Biochemist: The target is a VVA0879 family protein from Actinomycetes: MTATTEPRTLTQAELIVEATDRFGADPLKWAFLCPSCGDIATGQDFREALAANPRKHRSGADLTASDIVGQECIGRTLGALLKGQGKYAGRGCDWAAYGLFAGPWTITLPEGRTMHAFPLAPAA

The starting binder is a nanobody, numbered sequentially along its chain: QVQLVESGGGLVQAGGSLRLSCAASGSTFDDLAMGWYRQAPGKQRDFLAVISIRDNTLYADSVKGRFTISRDNAKNTAYLQMNSLKVEDTAVYYCAAEYAYDPGNTYWGQGTQVTVSS

In silico complex, binder last:
Amino acid sequence: MTATTEPRTLTQAELIVEATDRFGADPLKWAFLCPSCGDIATGQDFREALAANPRKHRSGADLTASDIVGQECIGRTLGALLKGQGKYAGRGCDWAAYGLFAGPWTITLPEGRTMHAFPLAPAA
Amino acid sequence: QVQLVESGGGLVQAGGSLRLSCAASGSTFDDLAMGWYRQAPGKQRDFLAVISIRDNTLYADSVKGRFTISRDNAKNTAYLQMNSLKVEDTAVYYCAAEYAYDPGNTYWGQGTQVTVSS
């Protein structure tokens, strides 16, 4: 097993098949690997983190685990973006799949547009 | 409003080194993720490296081990140290920035030419 950031391009359907085969049918158990710090987090981990550290979309709506699992490191919910002079010492880091960080996975949506994502974690 | 100015490009022999600088203004630099890209004539702009506001980094495989991104928040500057340069590294090198809280809104510098001769 390697904590590799190898780029891949998948369709959404291919991602769902891989995740289901690896982790089962419950999406809250699907785990993604942060390519920067190696943290492995599930949708359930994000639900718990958001319950303790509520976040909002730019629109003002509550951010949910399904909005960010596989899209950013859990550290962004746990304080890694907070301003300060010291190093962030909590779980995870400030990494994301979108913007300048770009992937490393690219997911092709049914309509042909793409989005970026973290890799699925290896099976437990 | 973020303005980025690259410097340090030029002509270098293969096997040599250069350090590029990207000075940022018009922003709170501590809130910017910083990246480096390059574009050779007739090619797409290629990702090289990114450094987050927490100093976490990622490199393209083609430059991993040879290039190092860094930042100096006191000087509002990001750097790209380029070692073991190859002719195929010849390109215009671009600095990029985005606010950590506003991904997808990328600011670009005008670029600096790097030419590697054999």
């Amino acid at each position: 097993m390697t904590a590799t950031t190898e780029p891949r391009t998948l369709t959404q359907a291919e991602l769902i098949v891989e995740a289901t085969d690896r982790f089962g049918a419950d999406p809250l158990k699907w785990a993604f690997l942060c390519p920067s710090c190696g943290d492995i987090a599930t949708g359930q981990d994000f639900r718990e983190a958001l319950a303790a550290n509520p976040r909002k979309h730019r629109s003002g709506a509550d951010l949910t685990a399904s909005d960010i699992v596989g899209q950013e490191c859990i550290g962004r919910t746990l304080g890694a973006l907070l301003k300060g002079q010291g190093k962030y010492a909590g779980r995870g880091c400030d990494w994301a799949a979108y913007g300048l960080f770009a992937g490393p996975w690219t997911i092709t949506l049914p309509e042909g547009r793409t989005m970026h994502a973290f890799p699925l974690a290896p099976a437990a | 409003q973020v303005q980025l100015v690259e410097s340090g490009g030029g002509l270098v022999q293969a096997g040599g080194s250069l350090r590029l600088s990207c000075a940022a203004s018009g922003s709170t630099f501590d809130d910017l993720a910083m990246g480096w890209y390059r574009q050779a004539p007739g090619k797409q702009r290629d990702f090289l490296a990114v450094i987050s506001i927490r100093d976490n980094t990622l490199y393209a495989d083609s430059v991993k081990g040879r290039f190092t991104i860094s930042r100096d928040n006191a000087k509002n500057t990001a750097y790209l140290q380029m070692n073991s340069l190859k002719v195929e590294d010849t390109a215009v090198y671009y600095c990029a920035a985005e606010y950590a809280y506003d991904p997808g809104n990328t600011y670009w510098g005008q670029g600096t030419q790097v030419t590697v001769s054999s």

Structural biologist: All the structures and binding effects here are computed predictions, not measurements.

Biochemist: Tell me whether the first step, S52T+P103D, affects binding.

Structural biologist: It seems to: predicted binding weakens, so the start remains our baseline. In the binder's CDR2, Thr52 keeps serine's hydrogen bond to target Asp94 and its packing against Trp95 and Phe101, while also pressing on Asp94. In CDR3, Asp103 trades proline's contact with target Tyr98 for a backbone hydrogen bond to target Arg58, which loses its salt bridge to binder Asp102. Either mutation could be responsible.

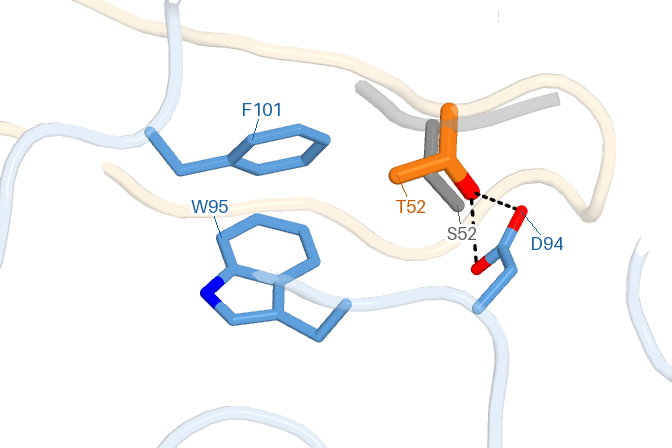
S52T beside target Asp94, Trp95 and Phe101, with the old side chain gray, the new one orange and target residues blue. These views use one predicted model apiece and draw its polar contacts as dashes; the text counts only contacts that most of the models share.

Biochemist: Is the binder worse or better than the baseline after N56T?

Structural biologist: Worse, by prediction. Asn56 in CDR2 hydrogen-bonds to target Asp94 and rests against Trp95. Threonine keeps only the tryptophan contact, perhaps because its hydroxyl cannot reach as far as the amide.

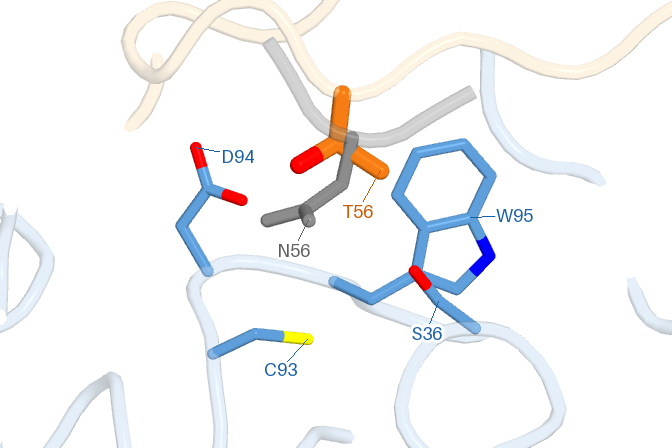
N56T beside target Ser36, Cys93, Asp94 and Trp95.

Biochemist: Which better describes D31S+E98V, a stronger binder than the baseline or a weaker one?

Structural biologist: A weaker one, as modelled. Ser31 in CDR1 gives up aspartate's salt bridge to target Lys83. Val98 in CDR3 still touches target Leu100, but loses the hydrogen bond to its backbone and the contact with Gly99. Binder Ser52 also slips off target Phe101, so several losses may contribute.

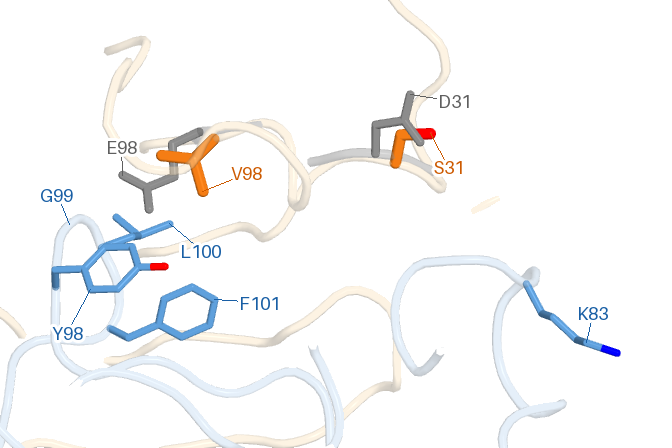
E98V and D31S with target Lys83, Gly99, Leu100 and Phe101.

Biochemist: Describe how T57N+T106I binds compared with the baseline.

Structural biologist: It is predicted to bind much the same, so neither mutation is kept. CDR2 position 57 only grazes target Trp95 with either side chain. Ile106 in CDR3 makes fuller contact with target Leu100 than threonine does, without an evident net benefit.

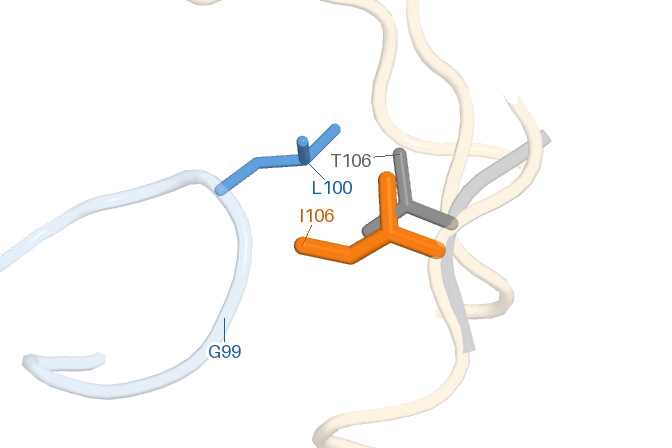
T106I near target Gly99 and Leu100.

Biochemist: Does S52T+P103E leave affinity intact?

Structural biologist: No, computed affinity drops. Binder Glu103 preserves the contact with target Tyr98, and Thr52 again adds packing against target Asp94. Both weakened pairs share S52T, which suggests that its extra methyl crowds the site, though neither step isolates it.

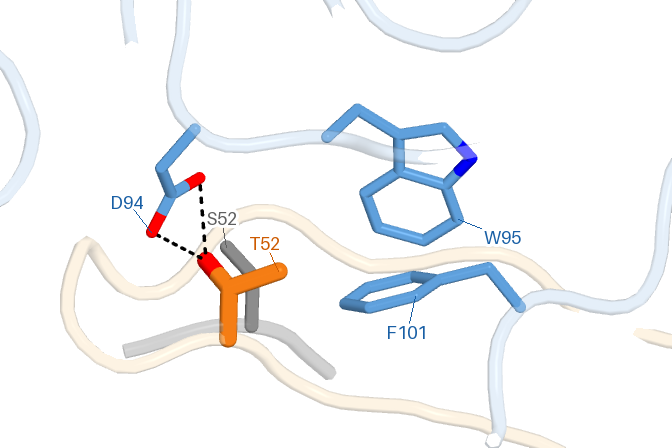
S52T with target Asp94, Trp95 and Phe101.

Biochemist: Would swapping the baseline for L58M+E98Q improve our hit or set it back?

Structural biologist: It is a predicted improvement and becomes the baseline. Met58 in CDR2 keeps leucine's contact with target Trp95 and also reaches Pro35. Binder Gln98 retains glutamate's contacts with target Gly99 and Leu100, hydrogen bond included, while binder Arg54 loses touch with target Tyr88. Longer reach may help, as may removing a charge beside a greasy patch, but I can't separate the two.

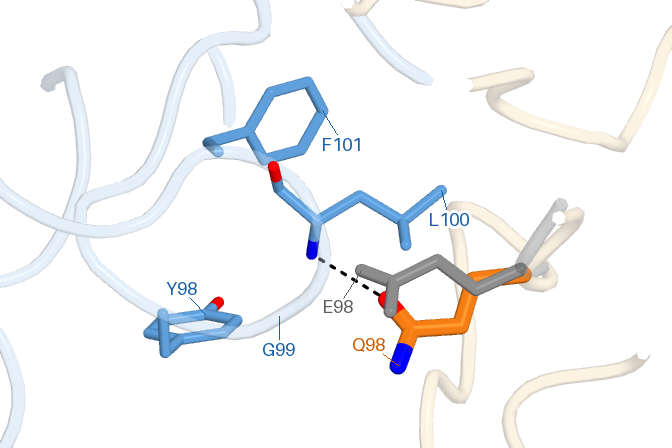
E98Q beside target Tyr98, Gly99, Leu100 and Phe101.

Biochemist: Tell me whether N56I+Y101V changes binding.

Structural biologist: It appears to: modelled binding weakens. Binder Ile56 lies against target Cys93 and Trp95 but cannot hydrogen-bond to Asp94. Val101 in CDR3 settles against target Leu81, which tyrosine only brushes, and binder Met58 loses target Pro35. The missing hydrogen bond echoes N56T, making it a plausible cause.

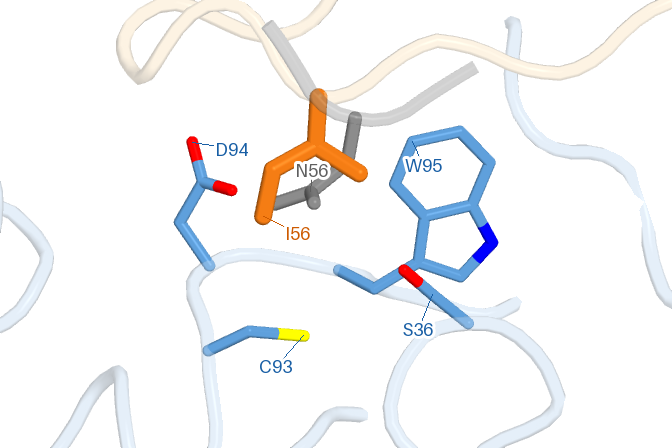
N56I with target Ser36, Cys93, Asp94 and Trp95.

Biochemist: After S52P, is the binder better or worse than the baseline?

Structural biologist: Far worse in the prediction, with no reliable bound arrangement to inspect. Proline lacks the hydroxyl that serine offers target Asp94, and its ring restricts the backbone, so it may distort CDR2 as well.

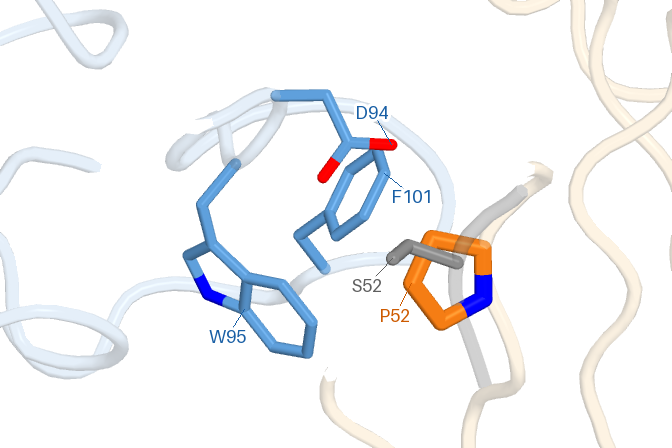
S52P with target Asp94, Trp95 and Phe101.

Biochemist: Is M34V better described as stronger or weaker than the baseline?

Structural biologist: Stronger, as computed, and it is carried forward. Both methionine and valine at this CDR1 position scarcely reach target Leu100, so the contacts don't explain the gain. This residue usually points into a nanobody's core, and valine might subtly adjust the loop's seating.

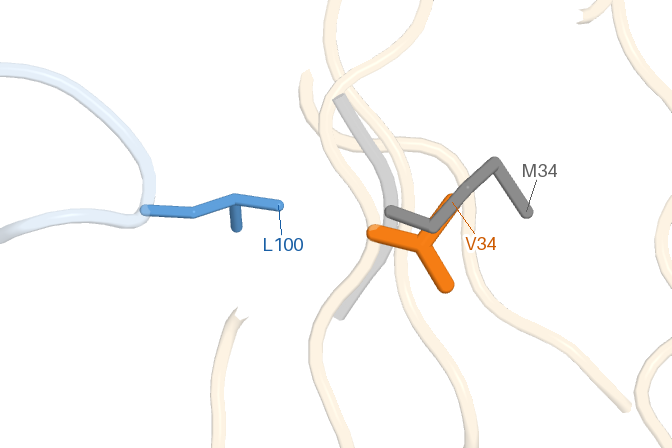
M34V near target Leu100.

Biochemist: How does A33F+Y101M bind compared with that baseline?

Structural biologist: It is expected to bind more weakly. Ala33 in CDR1 nestles against target Phe101, whereas phenylalanine meets Asp94 instead, and binder Ser52 also loses target Phe101. Binder Met101 gains packing with target Leu81, framework Tyr37 a hydrogen bond to the target's Leu100 backbone, and binder Arg54 a contact with target Tyr88. The ring may be too bulky for its site, although this step doesn't test it alone.

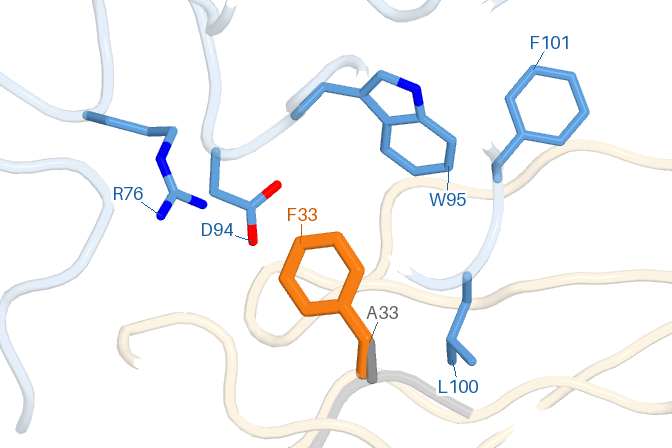
A33F among target Arg76, Asp94, Trp95, Leu100 and Phe101.

Biochemist: Is affinity intact after M58I?

Structural biologist: No, predicted affinity falls sharply. Binder Ile58 still touches target Trp95 but no longer Pro35, and a new hydrogen bond from binder Tyr101 to the target's Leu81 backbone doesn't compensate. Leucine also misses Pro35, so the size of the drop may partly reflect isoleucine's branching close to the backbone.

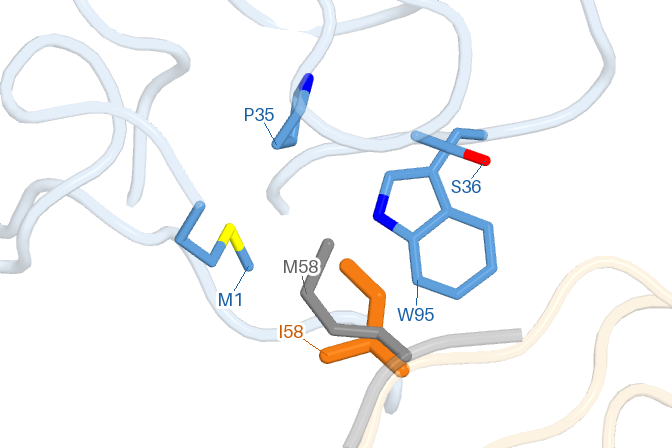
M58I with target Met1, Pro35, Ser36 and Trp95.

Biochemist: Would moving to T28D+A100D be an advance, a setback or a lateral change?

Structural biologist: An advance in predicted binding, and it becomes the baseline. Ala100 in CDR3 holds target Arg76 through a backbone hydrogen bond, while aspartate forms a salt bridge with that helix residue. In CDR1, Thr28 skims target Lys83 and Asp28 has no lasting contact. Hydrogen bonds from binder Ile53 to target Asp94 and from binder Arg54 to target Leu82 disappear. The new charge pair is the likeliest benefit, though the mutations come together.

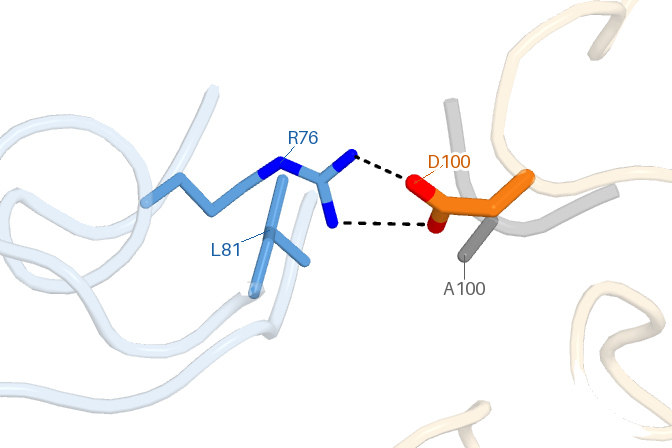
A100D beside target Arg76 and Leu81.

Biochemist: Tell me whether A97D has any effect on binding.

Structural biologist: It seems to: computed binding is far weaker. Either residue, at the base of CDR3, hardly meets target Leu100. The two hydrogen bonds just lost even return, so the contacts don't account for this. A charge at a probably inward-facing position may destabilize the loop.

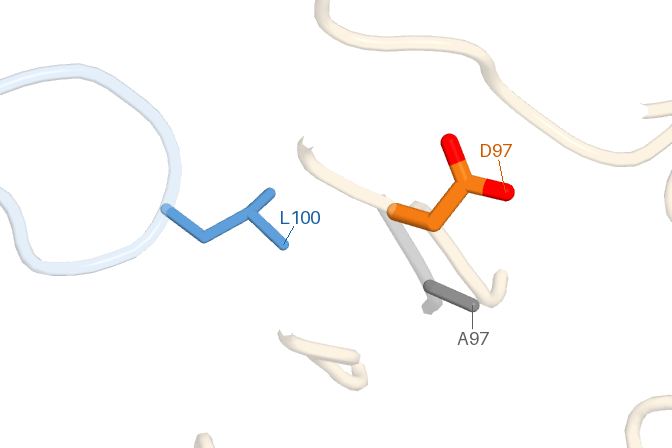
A97D near target Leu100.

Biochemist: Does S52N+T57I make a worse or a better binder than the baseline?

Structural biologist: A far worse one, by prediction, and its placement on the target is too uncertain to read contacts from. Binder Thr57 is marginal to the interface, whereas Ser52 fits among target Asp94, Trp95 and Phe101. I suspect asparagine is too large there, but can't exclude an effect of Ile57.

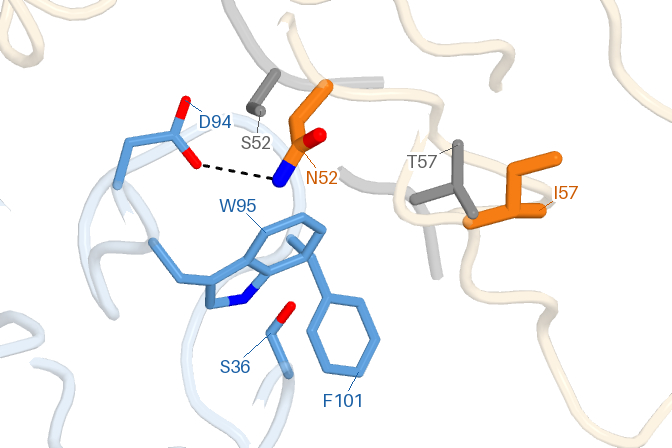
S52N and T57I with target Ser36, Asp94, Trp95 and Phe101.

Biochemist: Which fits Y101F, stronger or weaker than the baseline?

Structural biologist: Neither; modelled binding is about equivalent, and tyrosine stays. Both rings make only glancing contact with target Arg58, so the hydroxyl seems to contribute little.

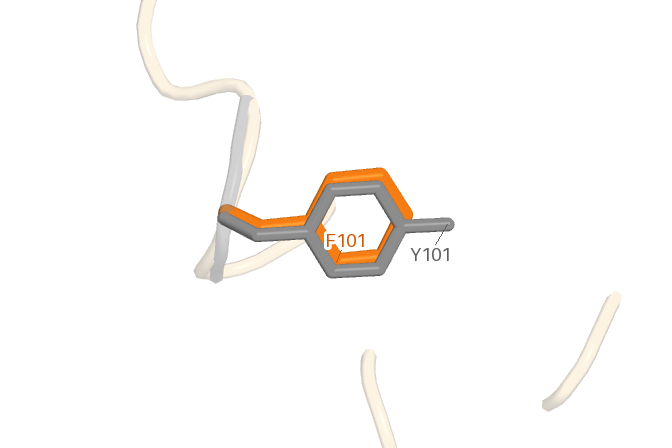
Y101F, with no target residue close enough to be drawn.

Biochemist: Describe how R54K binds relative to the baseline.

Structural biologist: About equally in the prediction, so arginine is retained. Arg54 in CDR2 hydrogen-bonds to the target backbone at Ala80 and Gly86. Lysine bonds to the backbone of target Leu82 instead and leans on Leu81, while keeping the Asp94 contacts. Apparently either long, positive side chain can find a carbonyl in this loop.

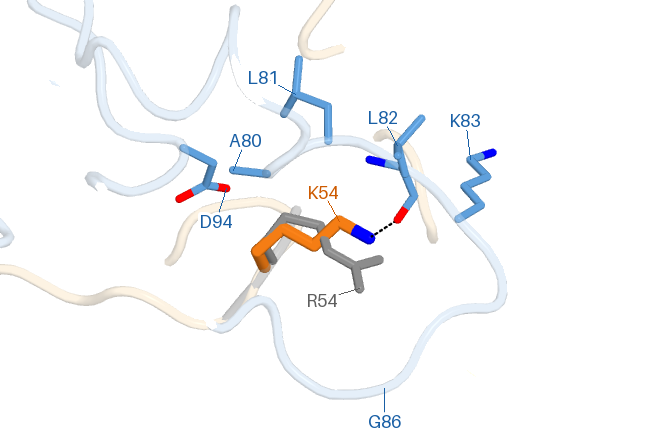
R54K among target Ala80, Leu81, Leu82, Gly86 and Asp94.

Biochemist: Does V34I+D100N preserve affinity?

Structural biologist: No, predicted affinity drops steeply. Binder Asn100 loses the salt bridge to target Arg76 and rests on Leu81, while binder Ile34, like valine, barely reaches the target. Gains elsewhere, including a salt bridge from binder Asp28 to target Lys83, don't make up for it. Losing the Arg76 pairing probably hurts, but position 34 has already mattered without much contact and may contribute too.

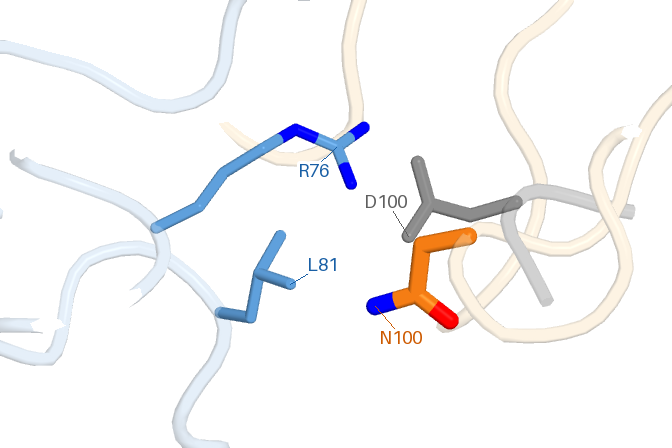
D100N beside target Arg76 and Leu81.

Biochemist: Which design comes out best overall?

Structural biologist: The one carrying T28D+M34V+L58M+E98Q+A100D, predicted to bind far better than the start, with a confidently modelled interface: QVQLVESGGGLVQAGGSLRLSCAASGSDFDDLAVGWYRQAPGKQRDFLAVISIRDNTMYADSVKGRFTISRDNAKNTAYLQMNSLKVEDTAVYYCAAQYDYDPGNTYWGQGTQVTVSS

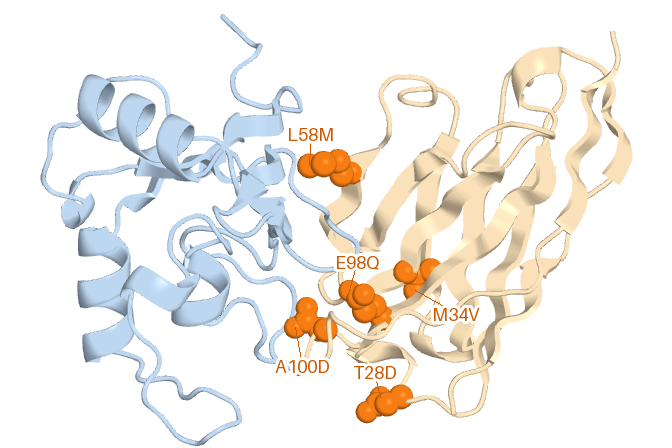
The final complex, with the target pale blue, the binder pale orange and side chains that differ from the start as orange spheres.

Biochemist: So what does this target want from a binder?

Structural biologist: The predictions favor a close fit to the target loop from Asp94 to Phe101. On the binder, that means a small Ser52 and an Asn56 amide bonding to target Asp94, a flexible Met58 spanning target Pro35 and Trp95, and compact Ala33 and Val50 against target Phe101. Binder Gln98 supplies an uncharged hydrogen bond to the target's Leu100 backbone.

Around that center, they favor binder aspartates at 31, 100 and 102, paired with target Lys83, Arg76 and Arg58 respectively. Binder position 54 accepts arginine or lysine, 101 accepts tyrosine or phenylalanine, and 34 does better with valine than methionine.

They argue against proline at binder position 52, threonine at 56, isoleucine at 58 and aspartate at 97. Extra bulk at 33 or 52 and loss of the charge at 100 also look unfavorable, though that evidence comes from paired mutations.